The target was the probable transcription termination protein NusA from a Hadesarchaea archaeon.

Target sequence: MSITLSEEEMRYISLLEMVSGVKARDCIFSEEENRLIFLVEKELVGLCVGKNGRHIKKLRRLLGKEVEVVGYSEDPEEFLRLLFAPVQLSSLTLTEEDGKKVAVVEVRPQEKGLAIGKAGARIKRAKKLAQRNLGIHNIIIR

Starting minibinder sequence: QPLPPGMTWAQIFARARREMEQEDEEEDENADTKYFMGGILVVRSPDGELRVATPEEEEEYDEEFEREQAEAAAAAQ

Folding the sequences together gives this model.
């Protein structure tokens, strides 16, 4: 499992480290949400955000973009739950199809729209982070 | 992903360094904090309770963000 970071992504990660003291594991941009998303160890999310969100507020001002911090876990089930928080998963199954890892998740029916997100933005960024960091080829919401 | 208009990475890092040298302003520790979690705006109370922001709170948040961007653009010229 390897993560290839572009020069721009490395610069975003460096800026986050300067502001917060936390080195992110990954950084992606969600075009649909116009949002920069940093992946940090789950134990460091609070430090990264800062008291009352002060670190994220500084980054937002400096970059002119919304900024979000997501927690990473080496446990695939926990990571998937972190990717969809605050929406709770009512069930989660990790399986393989044609030798590729697939996550099948369920949410409460009334929250399915939230889990997918406007224009599919939420599920799309969750898939990208899961693929890059845990080799999960796809996520299916039922 | 484009940087803010008129900004280079060198300027961004220089501004960040300058802001880090300044003392942090006190924030209202009894106020709710809004931030994105999994792409959803949440409100965290001072006692740590979390809830999803209402549509009205999302609109207020977006308006505040736009005001901050407009002020930053005006200051950068």
């Amino acid at each position: 499992m390897s993560i290839t970071l572009s020069e721009e992504e490395m610069r975003y990660i460096s800026l986050l480290e300067m502001v917060s003291g936390v080195k992110a594991r990954d950084c992606i941009f969600s075009e649909e949400e116009n949002r920069l998303i940093f992946l940090v160890e789950k134990e460091l999310v609070g430090l990264c955000v800062g008291k009352n969100g002060r670190h994220i507020k500084k980054l937002r001002r400096l970059l002119g973009k919304e900024v979000e911090v997501v927690g990473y876990s080496e446990d695939p089930e926990e990571f998937l739950r972190l990717l969809f928080a605050p929406v709770q998963l009512s069930s989660l199954t990790l399986t393989e199809e044609d030798g590729k890892k697939v996550a099948v998740v369920e949410v409460r029916p009334q929250e399915k729209g939230l889990a997918i997100g406007k224009a599919g933005a939420r599920i799309k960024r969750a898939k990208k982070l899961a693929q890059r960091n845990l080799g999960i080829h796809n996520i299916i919401i039922r | 992903q484009p940087l803010p208009p008129g900004m280079t990475w060198a300027q961004i890092f220089a501004r960040a360094r300058r802001e880090m040298e300044q003392e942090d302003e006190e924030e209202d520790e009894n106020a709710d904090t809004k931030y994105f979690m999994g792409g959803i705006l949440v409100v965290r109370s001072p006692d740590g309770e979390l809830r999803v922001a209402t549509p009205e709170e999302e609109e207020e948040y977006d308006e505040e963000f736009e005001r901050e961007q407009a002020e930053a653009a005006a200051a950068a010229q």

All structures and outcomes below were computed from models of the binding interface, and none was measured.

## Candidate 1: Glu19Met/Tyr61His

In binder helix 1, Glu19 had formed a salt bridge with target Arg61; in helix 2, Tyr61 had hydrogen-bonded to target Arg60 and Glu66. The double mutation came out ahead in the prediction and became the template, the design on which further mutations were made. Met19 lay against target Lys58 and Leu62, while His61 kept the bond to Glu66. Methionine may have suited the leucine and the lysine's nonpolar stem, but neither mutation was tried alone.

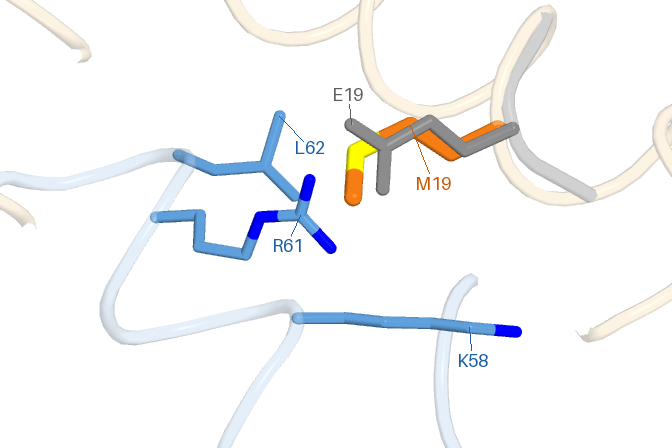
Glu19Met, with the old side chain in gray, the new one in orange, and target Lys58, Arg61 and Leu62 in blue. Here and below, any dashes link polar atoms that lie close in one sampled model; the text follows the consensus of the predictions, so the two can differ.

## Candidate 2: Glu27Ile

The template's loop residue Glu27 had paired with target Lys57. Isoleucine made a better predicted binder and was carried forward. It rested against target Lys51 and Arg54, and the backbones of binder Glu25 and Asp28 gained hydrogen bonds to target Arg54 and Asn52, respectively. A nonpolar group against these long basic side chains probably helped seat the loop.

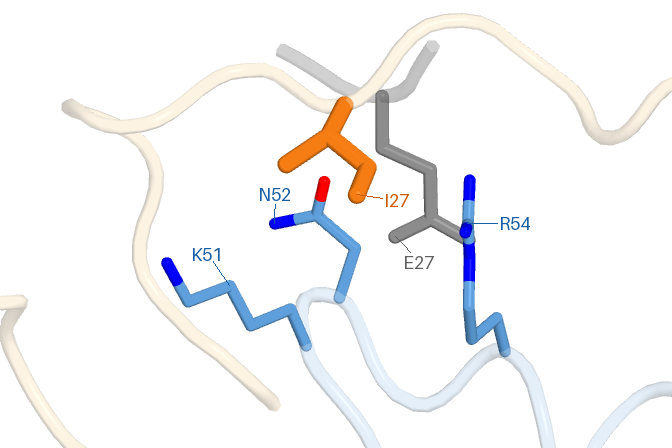
Glu27Ile near target Lys51, Asn52 and Arg54, with the old binder laid onto the new pose.

## Candidate 3: Phe65His

Phe65, in binder helix 2, had lain against target Arg60, Lys65 and Glu66. The calculation strongly favored histidine, which joined the template. His65 kept those neighbors and added a hydrogen bond to the Glu66 backbone, suggesting that a ring with a polar nitrogen suited this site. Farther away, binder Trp9 and Arg15 gained hydrogen bonds to target Glu8 and the Leu62 backbone, respectively, and these may have contributed.

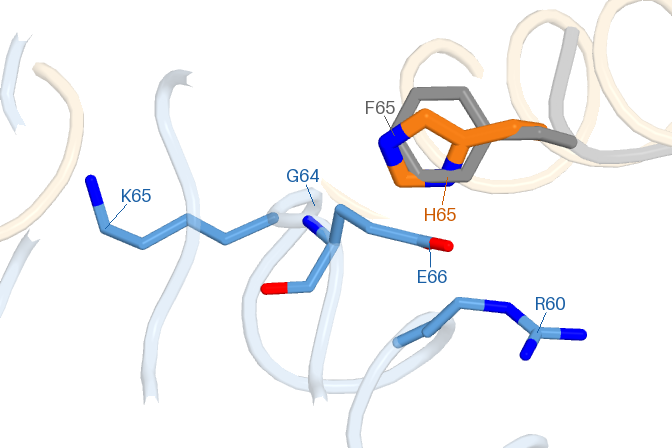
Phe65His among target Arg60, Gly64, Lys65 and Glu66.

## Candidate 4: Glu71Asp

Farther along binder helix 2, Glu71 had leaned on target Arg61 and formed a salt bridge with it. Aspartate came out behind in the prediction and was not kept. It made no stable target contact, so although the charge was preserved, the shorter side chain apparently lacked the reach.

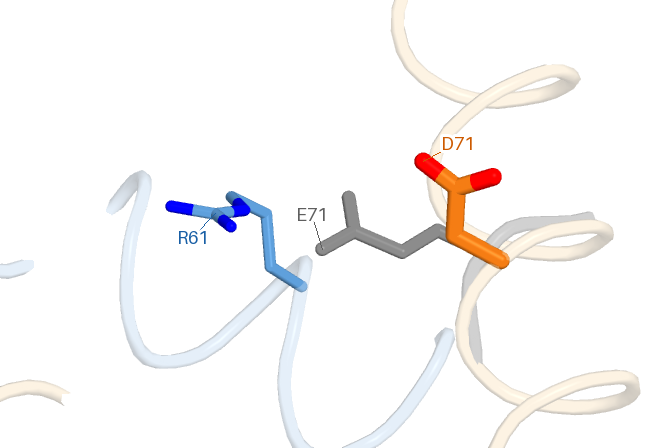
Glu71Asp shown with target Arg61.

## Candidate 5: Gly39Gln

Gly39, in the loop between the binder's strands, had hydrogen-bonded through its backbone to target Glu68. This candidate was a far poorer predicted binder, and glycine stayed. Gln39 touched target Leu114, but the backbone bond disappeared. The turn may have depended on glycine's small size or its unusual freedom of backbone angles.

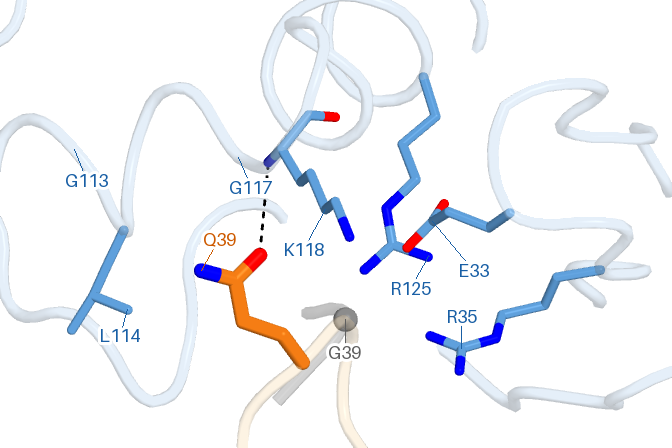
Gly39Gln with surrounding target residues, including Arg35, Leu114, Lys118 and Arg125.

## Candidate 6: Trp9Gln

In binder helix 1, Trp9 had rested on target Arg11 and Tyr12 and hydrogen-bonded to Glu8. Glutamine was heavily disfavored by the calculation and was dropped. It only grazed Arg11. Although glutamine can also donate hydrogen bonds, it probably could not replace the broad surface of the indole ring.

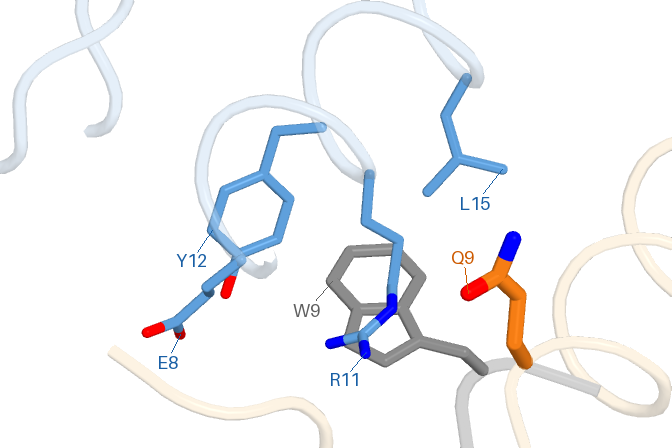
Trp9Gln beside target Glu8, Arg11, Tyr12 and Leu15.

## Candidate 7: Tyr35Ala

Tyr35, on the binder's first strand, had sat against target Val49. With alanine there, the design fell far behind in the prediction, and the template stood. The model could not place this candidate reliably, leaving its contacts unknown. Removing the ring may have cost hydrophobic contact, support for the binder's own fold, or both.

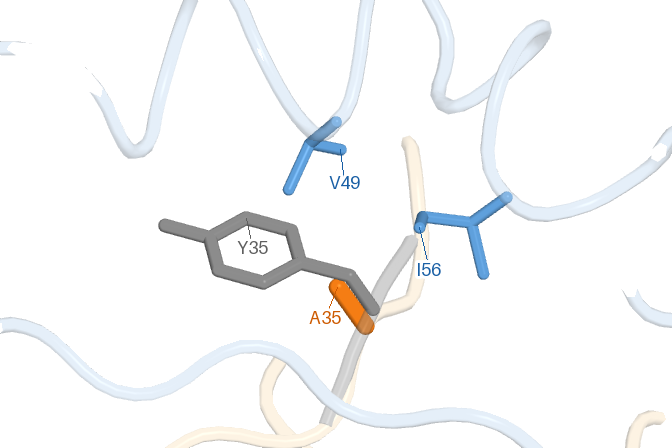
Tyr35Ala shown with target Val49 and Ile56.

## Candidate 8: Gln69Tyr

Gln69 of binder helix 2 had touched target Gly64. Tyrosine gave a much poorer predicted binder and was discarded. It still met Gly64, so the local contact did not explain the result. Elsewhere, binder His65 lost target Arg60 and binder Trp9 lost its bond to target Glu8, possibly because the bulky ring shifted the fit.

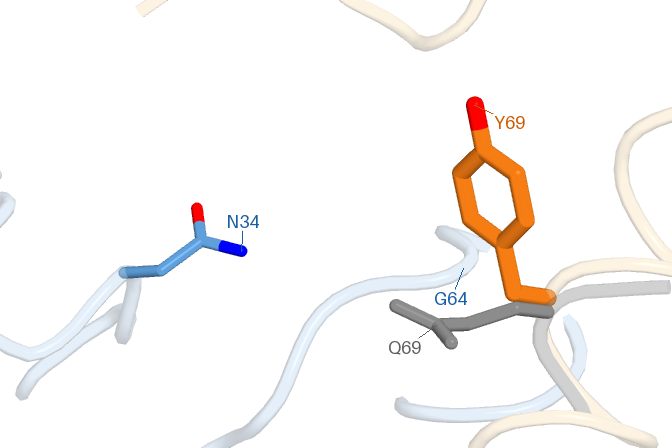
Gln69Tyr near target Asn34 and Gly64.

## Candidate 9: Glu68Lys

The binder's Glu68, in helix 2, had lain along target Arg60 and Arg61, forming a salt bridge with Arg60. The calculation strongly disfavored the charge reversal, so glutamate remained. No dependable bound arrangement emerged. Losing the salt bridge and placing a positive charge beside the arginines was a plausible cause.

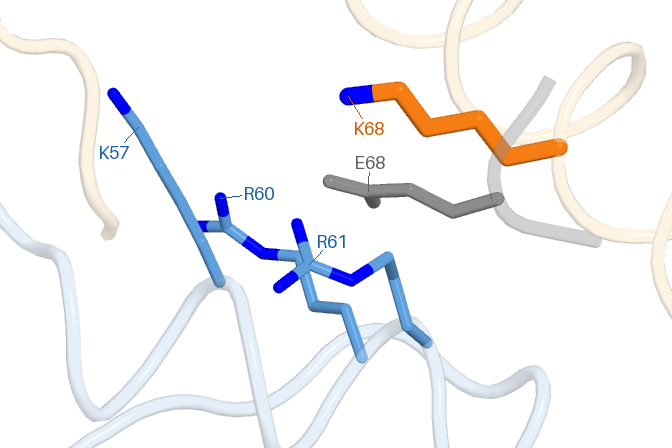
Binder Glu68Lys with target Lys57, Arg60 and Arg61.

## Candidate 10: Phe13Trp

Phe13, in binder helix 1, had covered target Ser14, Leu15 and Met18. Tryptophan came out about level in the prediction, leaving the template unchanged. It met the same residues, which suggested that this patch could accommodate a larger ring but had little more to offer it.

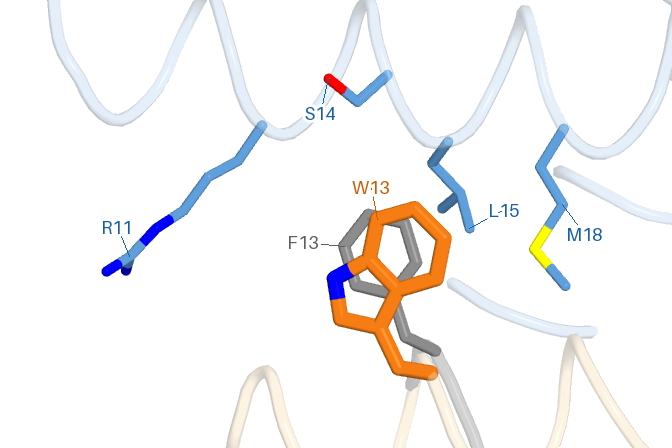
Phe13Trp beside target Arg11, Ser14, Leu15 and Met18.

## Candidate 11: His65Met

In helix 2, binder His65 had contacted target Arg60, Lys65 and Glu66 and bonded to the Glu66 backbone. The methionine candidate was a poorer predicted binder, and histidine was retained. Met65 kept these neighbors and also reached target Gly64, but made no hydrogen bond. Phenylalanine had lacked that bond too, which supported the inference that it gave histidine its advantage.

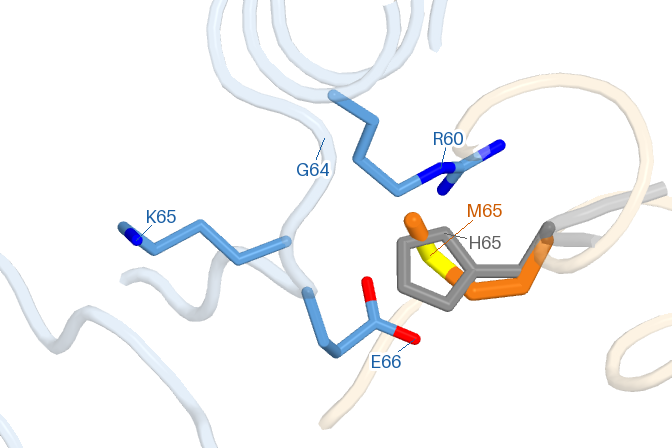
His65Met among target Arg60, Gly64, Lys65 and Glu66.

## Candidate 12: Ile12Val/Phe13Tyr

On binder helix 1, Ile12 had touched target Leu15 and Leu63, and Phe13 had touched target Ser14, Leu15 and Met18. The calculation showed no clear preference, and the pair was not adopted. Val12 kept only Leu15, while Tyr13 kept Leu15 and Met18 and hydrogen-bonded to the backbone of target Arg11. Gains and losses may have cancelled, or both mutations may have been nearly neutral.

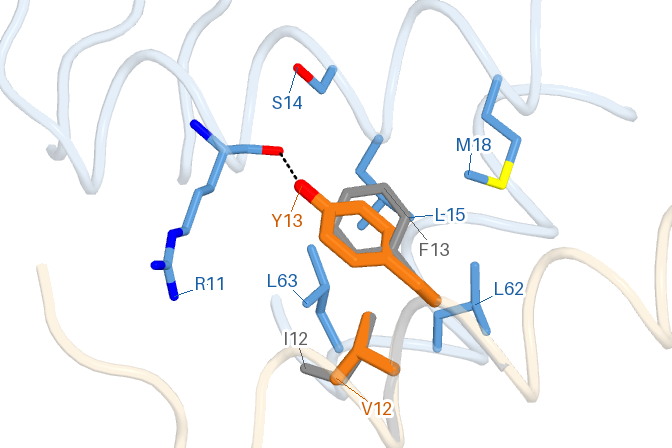
Ile12Val/Phe13Tyr with target Arg11, Ser14, Leu15, Met18, Leu62 and Leu63.

## Candidate 13: Gly38Gln

The backbone of Gly38, in the binder's turn between strands, had hydrogen-bonded to target Glu68, Arg122 and the Ala85 backbone. Glutamine put the design far behind in the prediction and was not carried forward. It kept the bonds to Glu68 and Arg122 and touched target Val70 and Ala85, but the backbone bond to Ala85 was gone. Binder Asp28 and Thr33 also lost their bonds to target Asn52. A side chain here probably kept the turn from seating closely.

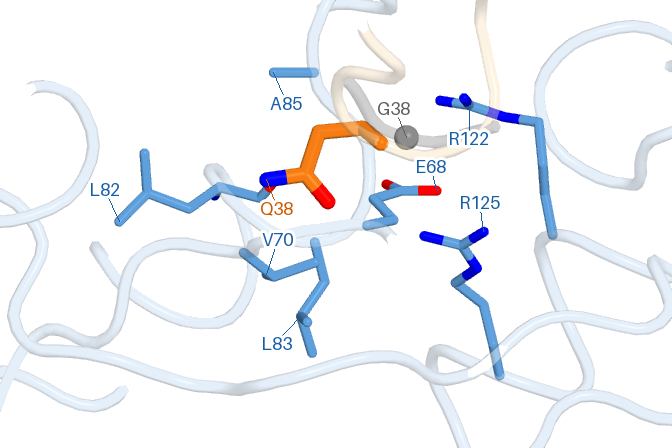
Gly38Gln amid target residues including Glu68, Val70, Ala85 and Arg122.

## Candidate 14: Ile12Leu/Glu68Arg

Binder Ile12 had contacted target Leu15 and Leu63 from helix 1, while binder Glu68 had contacted target Arg61 and paired with Arg60 from helix 2. Together the mutations made a far poorer predicted binder, and neither was kept. Leu12 traded Leu63 for target Leu62, and Arg68 merely brushed target Arg61 and Gly64. Charge reversal was the likelier cause, given Glu68Lys, although a cost from leucine could not be excluded.

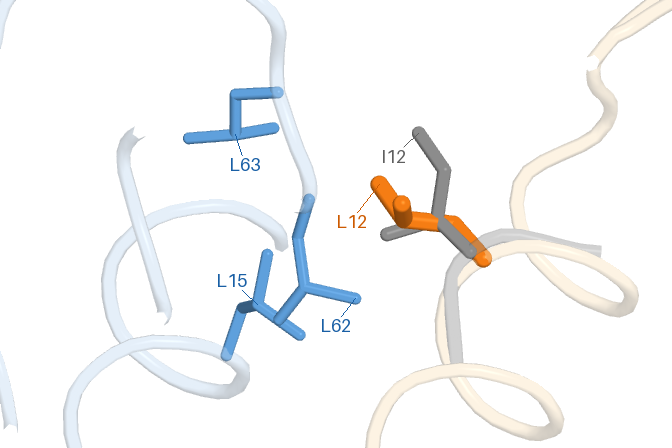
Ile12Leu beside target Leu15, Leu62 and Leu63.

## Candidate 15: Asp32Thr

Asp32, in a binder loop, had made only glancing contact with target Asn52. Threonine was disfavored by the calculation, so aspartate stayed. Thr32 met Asn52 just as lightly, and the contacts offered no explanation for the difference.

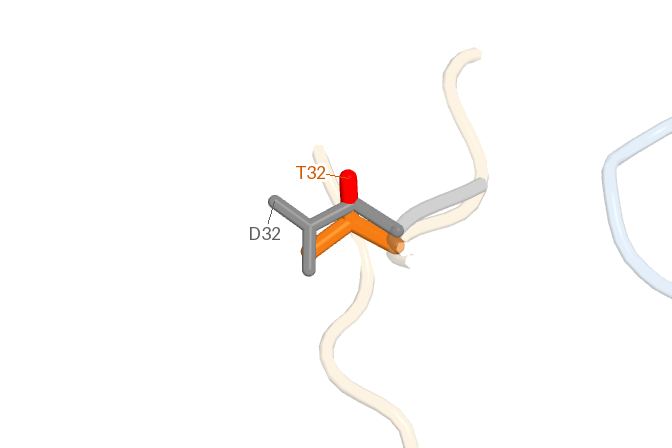
Asp32Thr, with no target residue near enough to be drawn.

## Candidate 16: Leu3Ile/Lys34Asn

Leu3, in the binder's opening loop, had skimmed target Tyr12 and Leu63, and Lys34, on its first strand, had lightly touched target Ile56. The pair came out far behind in the prediction and was set aside. Ile3 kept the same faint contacts, while Asn34 had no lasting one. Binder His65 and Glu71 no longer rested against target Arg60 and Arg61, respectively. The small local changes did not explain so large a drop, and neither mutation could be singled out.

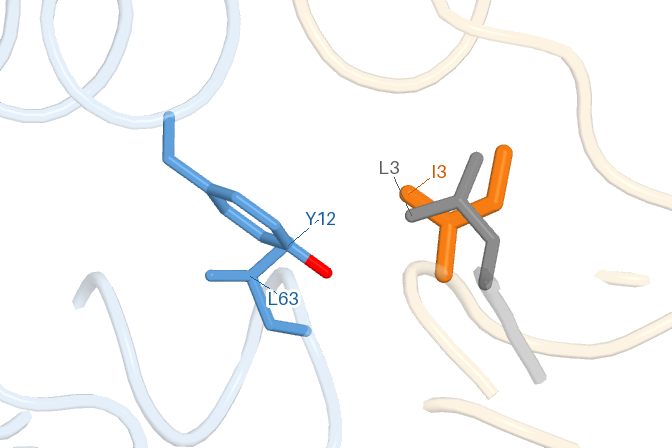
Leu3Ile near target Tyr12 and Leu63.

## The resulting design

The best design overall was candidate 3, carrying Glu19Met/Glu27Ile/Tyr61His/Phe65His. It was a far better predicted binder than the starting design, and its interface was modelled with confidence.

Final sequence: QPLPPGMTWAQIFARARRMMEQEDEEIDENADTKYFMGGILVVRSPDGELRVATPEEEEEHDEEHEREQAEAAAAAQ

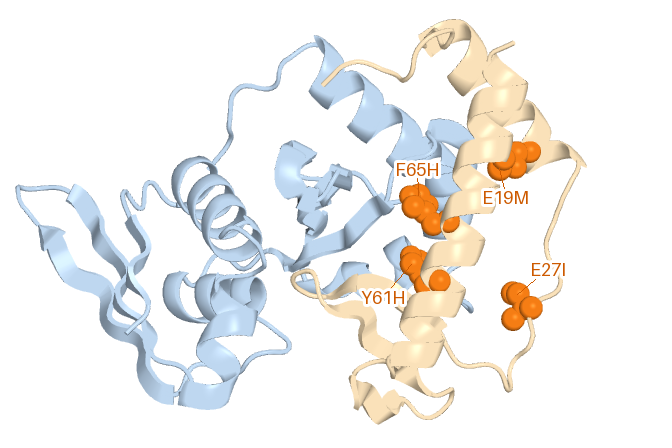
The final complex, with the target in pale blue, the binder in pale orange, and side chains that differ from the start as orange spheres.

## What the predictions favored

On binder helix 1, the predictions favored large, mostly nonpolar side chains. Position 9 did much better with tryptophan than glutamine against target Arg11 and Tyr12. Position 13, over target Leu15 and Met18, accepted phenylalanine or tryptophan, and tyrosine when paired with Val12. Methionine at 19, beside target Lys58 and Leu62, was favored jointly with histidine at 61 in helix 2.

In the middle of the binder, the calculation preferred isoleucine to glutamate at 27, despite the basic target residues nearby, and tyrosine to alanine at 35, against target Val49. It favored glycine at both 38 and 39, where the turn's backbone bonded to target Glu68, Ala85 and Arg122.

On binder helix 2, the predictions favored histidine at 65, able both to fill the site and to bond to the backbone of target Glu66, and glutamates at 68 and 71 that reached target Arg60 and Arg61. The binder changes to avoid were a positive charge at 68, a shorter acid at 71, tyrosine at 69, glutamine in the glycine turn, and loss of the rings at 9 or 35. Asp32Thr and Leu3Ile/Lys34Asn were also disfavored, so light contact with the target did not mean that a position was free to change.